# Stepwise editing of a minibinder against glutathione peroxidase

The starting design was a 64-residue, three-helix minibinder that lay against glutathione peroxidase mainly through its first helix.

Target sequence: MRKFGLVLLLCVAAGMSWAATKSIYDFTMRSIDGEQVSLGKFKGKVVLVVNVASKCGFTPQYSGLESLYEKYKDKGFVIVGVPANNFMQQEPGTDAEIKKFCTNKYNVSFPMMSKVSVLGDDKTPLYQYLTSKDTDPEFAGDIKWNFTKFLFDRNGKPVARFEPEVKPDSPEVEQAVQSALGQ

Starting binder sequence: SEEEKEELMEEVGRLQMKLGTLMRERGLKTEAEAAAVLLMEDEDITPEELERIRRAMEELLKEQ

Predicted starting complex, target first:
């Protein structure tokens, strides 16, 4: 009857391993173009993950995000834009419409993902990870609104969270990006 | 001016966030319900200010 005890020990060890080792690199998302994108491709880069929307008063932050990306992309910085319709239906368009809008209006050149949920019972696995005290204890908490920003160092460790009203090209955000880059 | 437009859009964004947060936290179904609660509870928000920002949002978003 030792087999039951052994199985129990293995389950506990596996559970502990999952909680201790999971990072943003364990996630795959669909790009806005429909391609599968492993976030592991960003290993060694500083990453800013931002949930976005096209019909928000904060939508002009796309300009600051693009400016920030252009300034630091060659130093190992990337932005991952995540369209979401969770907040007052401010992202109702298709992925094609979203891509056209942000490209034509704001010249967005950083990676954009397929539209997903970032709040509630259907939030995508990446946002379950980012908002849970079990996986991201320092920066946990539900997404409050469009343009919430999570910053990760070159090892995929979360190092900052910026609420929607913090502009992406502000000194606060830029200094955090520079610090994470080792500058 | 472009600077004035950006500042007004930020005001719009902050108001939208307050209204949407009230709807979610209080289980309100409409913006009108949330606006009513905001007017009752936030001393810095007047009906005139809400209408000003609403019109600004309509005008600025038409430019998309």
């Amino acid at each position: 009857m030792r087999k039951f005890g052994l199985v129990l020990l293995l389950c506990v060890a596996a559970g502990m391993s999952w909680a201790a080792t999971k990072s943003i690199y364990d996630f795959t998302m669909r790009s806005i173009d429909g391609e599968q994108v492993s976030l592991g491709k960003f290993k060694g880069k500083v990453v800013l993950v931002v949930n976005v929307a096209s019909k928000c008063g904060f939508t002009p932050q796309y300009s600051g995000l693009e400016s920030l990306y252009e300034k630091y992309k060659d130093k190992g910085f990337v932005i991952v834009g995540v369209p979401a319709n969770n907040f007052m239906q401010q992202e109702p368009g298709t992925d094609a419409e979203i891509k056209k809008f942000c490209t034509n209006k704001y010249n967005v050149s950083f990676p954009m993902m397929s539209k997903v949920s970032v709040l509630g019972d259907d939030k995508t696995p990446l946002y379950q990870y980012l908002t849970s005290k079990d996986t991201d204890p320092e920066f946990a908490g539900d997404i409050k609104w469009n343009f919430t920003k999570f910053l990760f160092d070159r090892n995929g460790k979360p190092v900052a969270r910026f609420e929607p009203e913090v502009k992406p090209d502000s000194p606060e955000v830029e200094q955090a990006v520079q610090s994470a880059l080792g500058q | 001016s472009e600077e004035e437009k950006e500042e007004l859009m930020e005001e719009v964004g902050r108001l939208q966030m307050k209204l949407g947060t009230l709807m979610r936290e209080r289980g309100l179904k409409t913006e009108a319900e949330a606006a009513a609660v905001l007017l009752m509870e936030d001393e810095d928000i007047t009906p005139e200010e809400l209408e000003r920002i609403r019109r600004a949002m309509e005008e600025l978003l038409k430019e998309q």

Helix 1 ran across a surface made largely of loops, meeting target Gly57, Phe58, Trp145 and their neighbours. All structures and binding effects described here were computed, and none was measured. Each step edited the current lead, the best design up to that point, and its edits were discarded unless stated otherwise.

(1) The first step combined Arg24→Trp, Glu31→Ala and Gln64→Glu. Arg24 had hydrogen-bonded to the backbone of target Lys144, while Glu31 and Gln64 had touched target Met88 and Phe101, respectively. The edited sequence was predicted to bind more loosely than the starting design. Trp24 rested on target Leu119, which apparently did not make up for the lost hydrogen bond and the faded contacts at the other two positions.

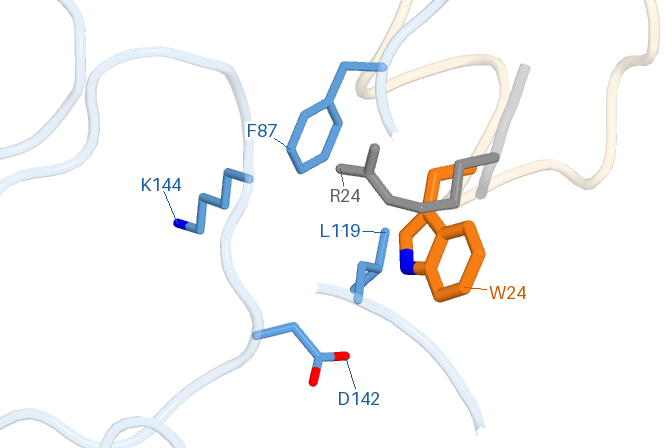
Arg24→Trp near target Leu119 and Lys144, with the old side chain gray, the new one orange and target residues blue. Dashes in these pictures mark polar contacts in a single prediction; the text goes by what most predictions agree on, which may be fewer bonds.

(2) Glu10→Arg, Met17→Ser and Met23→Glu came next. Glu10 had formed a salt bridge with target Lys167, Met17 had lain against target Trp145 and Pro164, and Met23 had grazed target Met88. The modelled grip loosened greatly. Arg10 put a positive charge beside the lysine and Ser17 no longer reached the proline, so repulsion and reduced nonpolar contact probably both contributed.

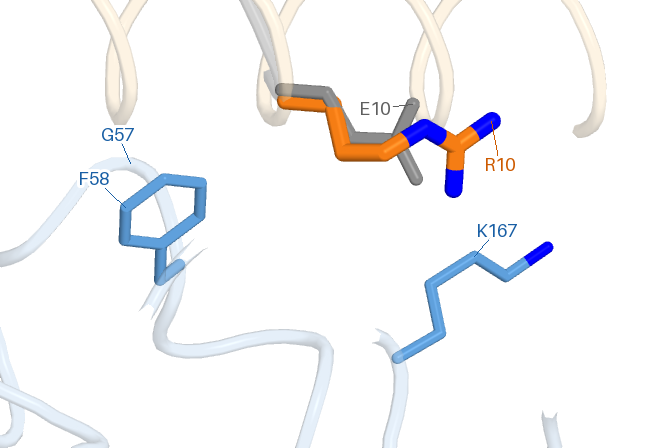
Glu10→Arg with target Gly57, Phe58 and Lys167.

(3) This step made Val12→Ile, Arg14→Ile and Ile45→Met. Val12 had touched target Gly57 and Arg14 target Phe58, whereas Ile45, in a loop, had no stable target contact. Predicted binding improved, and the variant became the current lead. Both isoleucines kept their predecessors' partners, and Met45 stayed off the interface. Branched hydrocarbon side chains may have suited this uncharged patch, although no edit was tested alone.

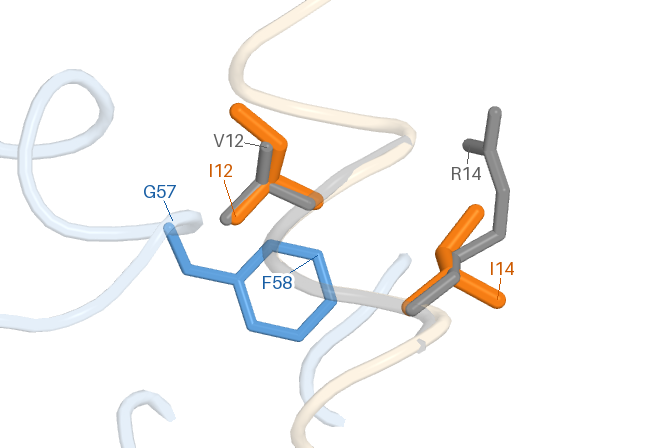
Val12→Ile and Arg14→Ile with target Gly57 and Phe58.

(4) Glu10→His replaced the salt-bridge partner of target Lys167, and Leu60→Phe changed a helix 3 residue that had not engaged the target. Compared with the current lead, the pair produced tighter computed binding and was carried forward. His10 contacted target Phe58, Glu165 and Lys167 and hydrogen-bonded to the backbone of that glutamate, while binder Glu7 took over the salt bridge. Phe60 settled against target Lys55 and Cys56. Either ring, or both, may have helped by broadening the interface.

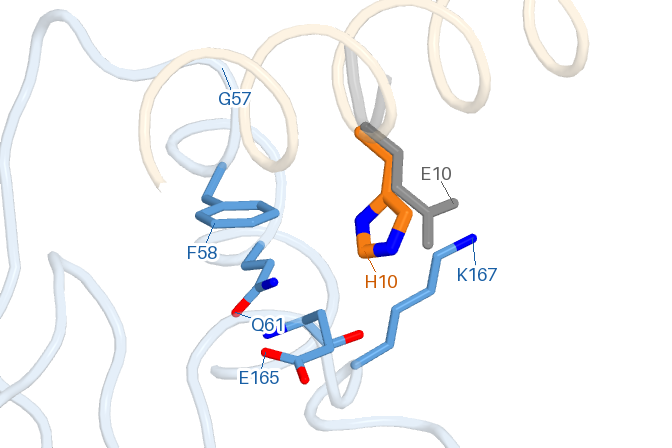
Glu10→His with target Phe58, Glu165 and Lys167.

(5) Met9→Ala, His10→Glu and Thr21→Ile were applied together. Met9 had covered target Gly57 and Pro60, His10 had made the contacts just described, and Thr21 had brushed target Lys144 and Trp145. Carrying these edits, the binder was expected to attach less firmly. Ala9 kept only the proline contact, and Ile21 remained peripheral. Glu10 regained its salt bridge at the expense of binder Glu7, plausibly a poor trade for histidine's wider contacts.

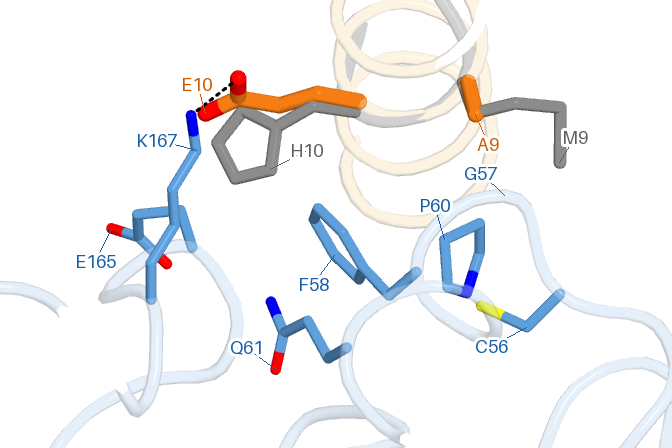
His10→Glu and Met9→Ala with target Gly57, Phe58, Pro60, Glu165 and Lys167.

(6) Ile53→Leu and Leu61→Asn altered helix 3 residues that had no lasting contact with the target. The sequence containing them was predicted to bind more tightly and became the current lead. Neither new residue engaged the target, but binder Arg24 gained contact with target Phe87, and binder Glu25 formed a salt bridge with target Lys144. The local contacts did not explain the gain, which may have reflected a shift in the helical bundle.

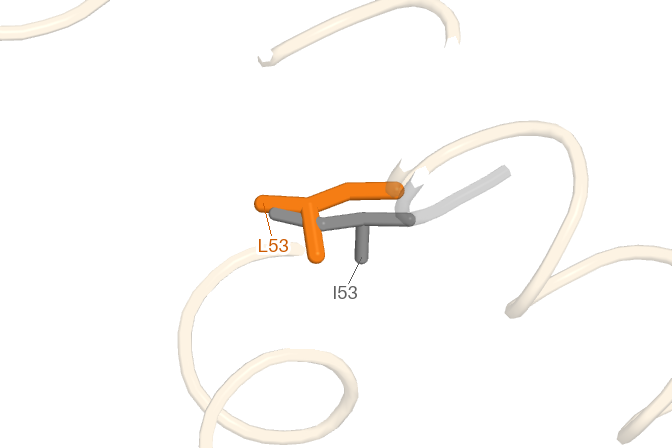
Ile53→Leu, with no target residue near enough to be drawn.

(7) Gln16→Leu was paired with Glu25→Met. Gln16 had hydrogen-bonded to target Gln90 and the target Gly57 backbone while leaning on target Trp145, and Glu25 had paired with target Lys144. The variant's computed grip loosened sharply. Leu16 touched target Met88 instead, Met25 had no steady partner, and binder Ile12 and Phe60 lost their contacts. The nonpolar replacements could not supply the polar bonds that probably held the binder in register.

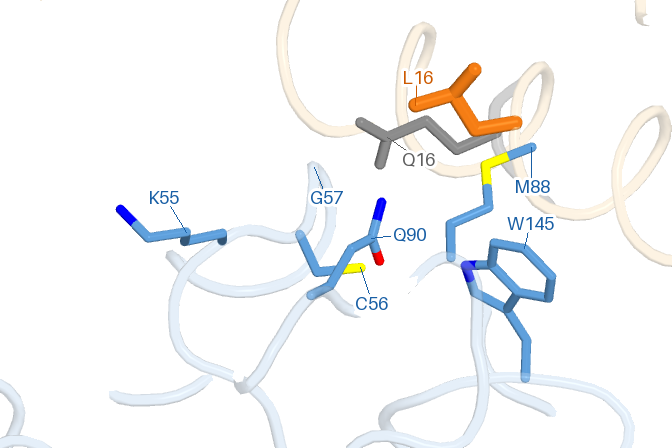
Gln16→Leu with target Gly57, Met88, Gln90 and Trp145.

(8) The next edits were Gly13→Tyr, Arg24→His and Glu25→Trp. Gly13 had skimmed target Gly57 and Phe58, Arg24 had engaged target Phe87, Leu119 and Lys144, and Glu25 had bridged to the same lysine. Predicted binding worsened greatly. The binder could not be placed reliably on the target, so its new contacts were unknown. Crowding at position 13 and loss of the bonds to the lysine were possible causes.

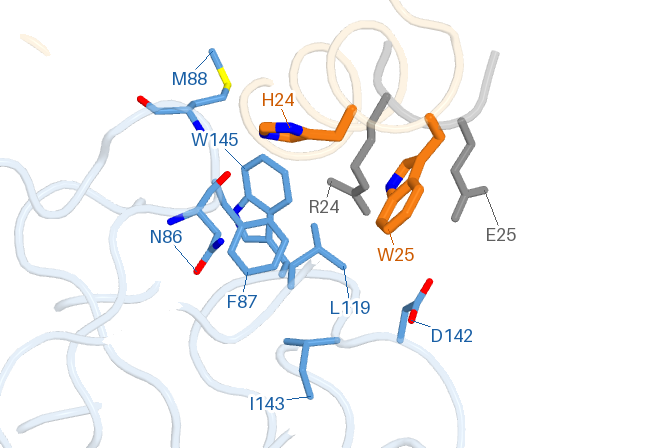
Arg24→His and Glu25→Trp with target Phe87, Met88, Leu119 and Trp145.

(9) Ile12→Leu and Phe60→Leu changed the residues lying against target Gly57 and against target Lys55 and Cys56, respectively. Relative to the current lead, they produced far looser modelled binding. Leu12 only grazed the glycine, Leu60 disengaged, and binder Glu25 lost its salt bridge. Since both replacements were still hydrophobic, shape and reach seemed to matter.

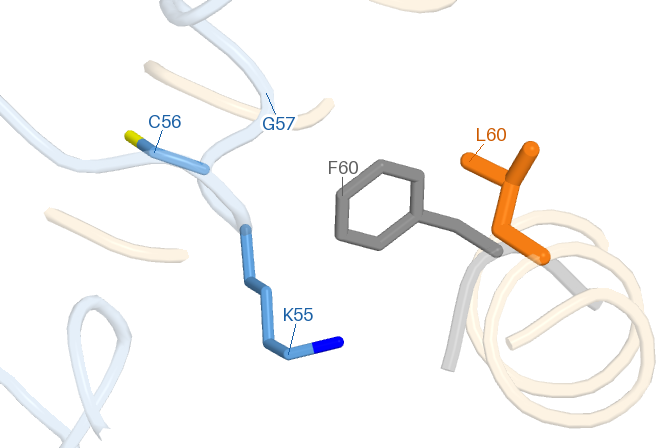
Phe60→Leu with target Lys55, Cys56 and Gly57.

(10) Thr21→Met, at the fringe of target Lys144 and Trp145, accompanied Phe60→Glu, which replaced the ring on target Lys55 and Cys56. With these edits, the binder was expected to attach less firmly. Met21 reached target Lys144, but Glu60 found no stable partner and the salt bridge from binder Glu25 disappeared. The losses apparently outweighed the added contact.

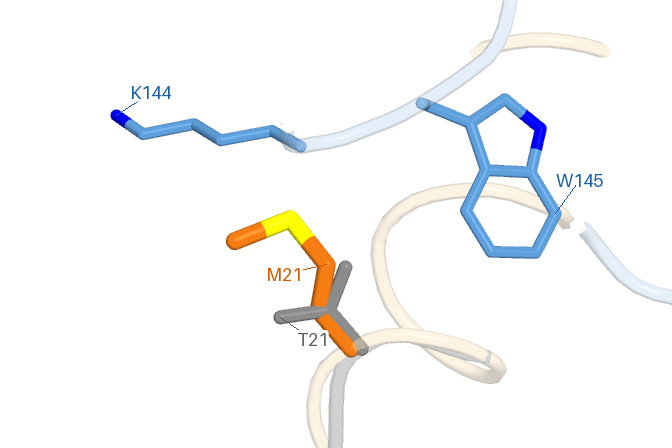
Thr21→Met with target Lys144 and Trp145.

(11) Gly13→Thr was combined with Gln64→Tyr. Gly13 had lightly touched target Gly57 and Phe58, and the terminal Gln64 had by now come to rest on target Lys55. This sequence was predicted to bind much more loosely. Tyr64 disengaged, and although Thr13 pressed against both of its target neighbours, binder Met9, His10 and Ile12 each lost an interaction. A side chain at position 13 may have wedged the helix away.

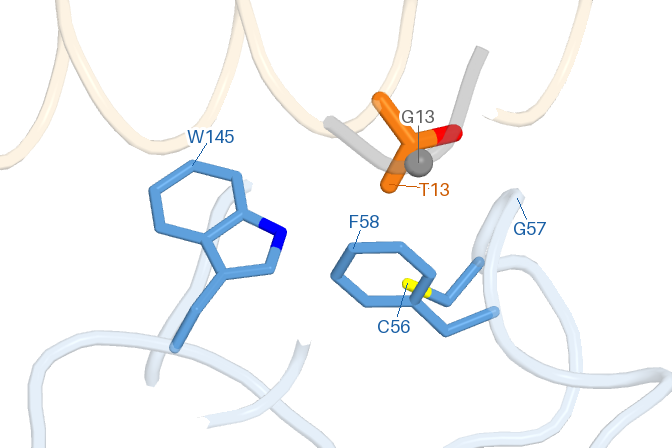
Gly13→Thr with target Cys56, Gly57, Phe58 and Trp145.

(12) Gly13→Ser changed the same glycine, while Gln16→Ser shortened the residue bonded to target Gly57 and Gln90. The modelled grip became far weaker. Ser13 hydrogen-bonded to the target Gly57 backbone, but Ser16 lost glutamine's bonds, and binder Met9 and Ile12 lost their contacts. As with threonine, closer contact at position 13 seemed to come at its neighbours' expense, though the shorter residue 16 could also have been responsible.

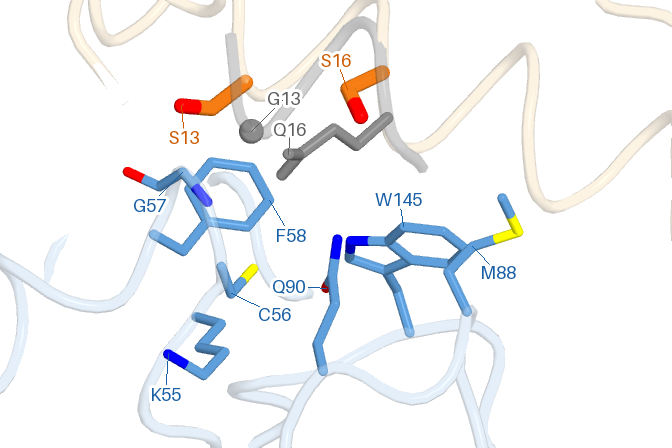
Gln16→Ser and Gly13→Ser with target Gly57, Phe58, Gln90 and Trp145.

(13) This step joined Met17→Tyr with Phe60→Leu. Met17 had nestled among target Phe58, Trp145 and Pro164, and Phe60 had covered target Lys55 and Cys56. Computed binding worsened. Tyr17 kept methionine's partners and added target Lys144, whereas Leu60 again made no steady contact. Loss of the phenylalanine was a likely cause, although contacts lost by binder Ile14 and Arg24 may also have counted.

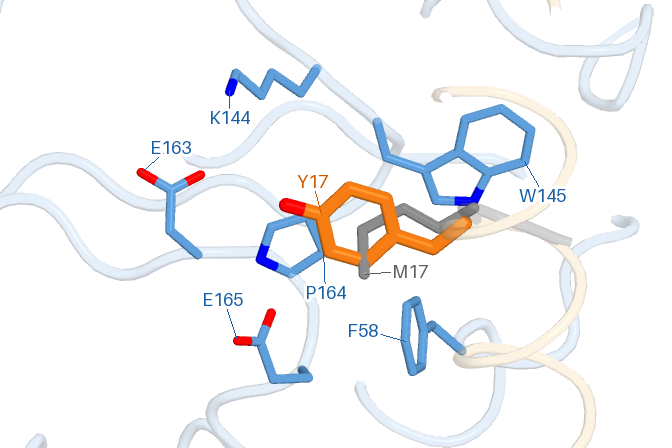
Met17→Tyr with target Phe58, Lys144, Trp145 and Pro164.

(14) Phe60→Glu and Gln64→Trp replaced two neighbours of target Lys55, the first of which had also touched target Cys56. Against the current lead, they gave looser predicted binding. Glu60 left the interface, and Trp64 took up both target residues. A ring at the presumably mobile chain end may have been a poor substitute for one held on a helix.

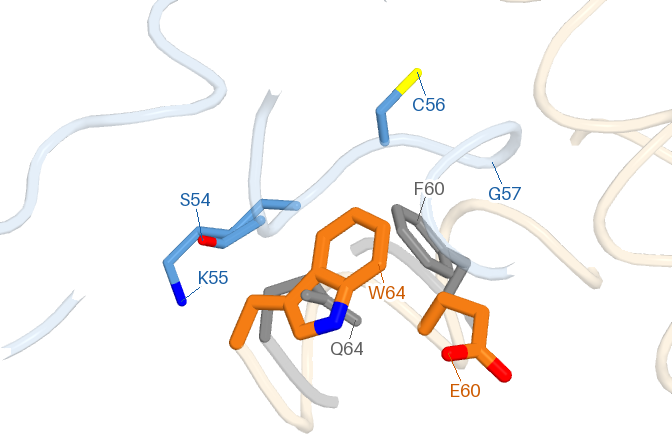
Gln64→Trp and Phe60→Glu with target Lys55 and Cys56.

(15) Gly20→Tyr and Thr21→Asp altered adjacent helix 1 residues. Both had brushed target Trp145, with Gly20 also near target Met88 and Thr21 near target Lys144. The resulting binder was expected to attach less firmly. Tyr20 lay against target Phe87, Met88 and Trp145, but Asp21 formed no salt bridge, and binder Arg24 lost target Phe87 and Leu119. The tyrosine may have displaced that arginine.

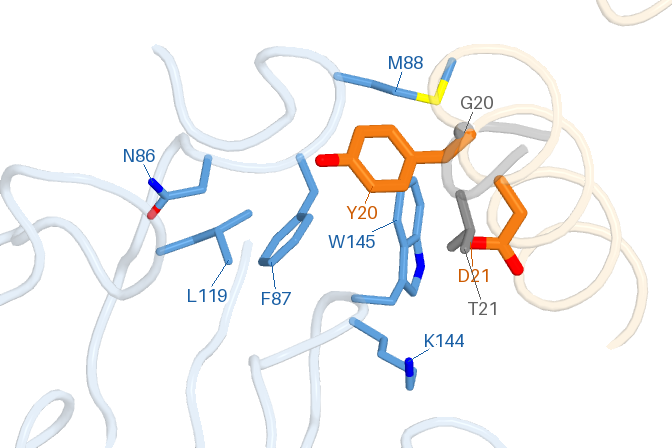
Gly20→Tyr and Thr21→Asp with target Phe87, Met88, Lys144 and Trp145.

(16) Met17→His and Phe60→Ile revisited the residues facing target Phe58, Trp145 and Pro164 and target Lys55 and Cys56, respectively. The sequence containing them bound more loosely in the prediction. His17 gained a hydrogen bond to target Glu165 but lost target Phe58, and Ile60 had no steady partner. The new bond probably could not repay the lost nonpolar contact.

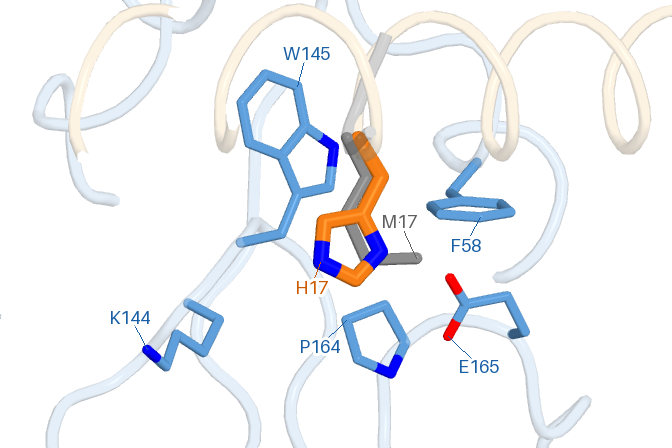
Met17→His with target Phe58, Trp145, Pro164 and Glu165.

(17) Gln16→Leu and Met17→Ser changed two residues resting on target Trp145. Gln16 had also bonded to target Gly57 and Gln90, and Met17 had touched target Phe58 and Pro164. The predicted grip loosened greatly. Leu16 made only glancing contacts, Ser17 kept just the tryptophan, and binder Ile12 and Phe60 lost their partners, as in step 7. These central positions appeared to support the surrounding interface.

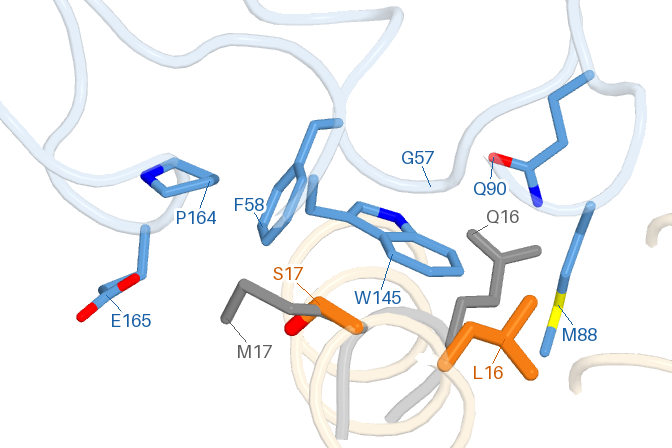
Gln16→Leu and Met17→Ser with target Gly57, Phe58, Gln90, Trp145 and Pro164.

The best design overall emerged from step 6 and carried Glu10→His, Val12→Ile, Arg14→Ile, Ile45→Met, Ile53→Leu, Leu60→Phe and Leu61→Asn. It was predicted to bind far better than the starting design, with a confidently modelled interface.

Final binder sequence: SEEEKEELMHEIGILQMKLGTLMRERGLKTEAEAAAVLLMEDEDMTPEELERLRRAMEEFNKEQ

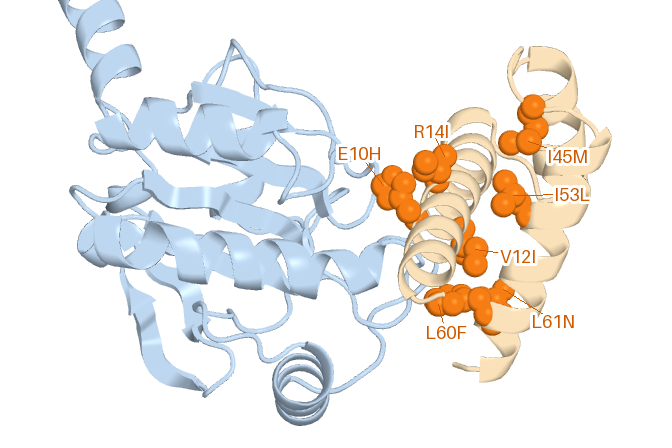
The final complex, with the target pale blue, the binder pale orange and side chains that differ from the start as orange spheres.

Taken together, the predictions favored an interface centred on helix 1, although edits always came in groups and individual roles remained inferences. At its core, binder Gln16 offered an amide long enough to bond with target Gly57 and Gln90, and Met17 fitted a flexible nonpolar chain among target Phe58, Trp145 and Pro164. Hydrophobic Met9, Ile12 and Ile14 covered the patch around target Gly57 and Phe58, while His10 added a ring that could hydrogen-bond to the target Glu165 backbone. Further along, Arg24 and Glu25 gave target Lys144 a backbone hydrogen bond and an opposite charge. On helix 3, aromatic Phe60 engaged target Lys55 and Cys56 where leucine, isoleucine and glutamate did not.

The predictions disfavored designs with anything larger than glycine at binder position 13, leucine or serine at 16, aromatic residues at 24, or a positive charge facing target Lys167. New contacts generally did not pay when established ones were lost alongside them.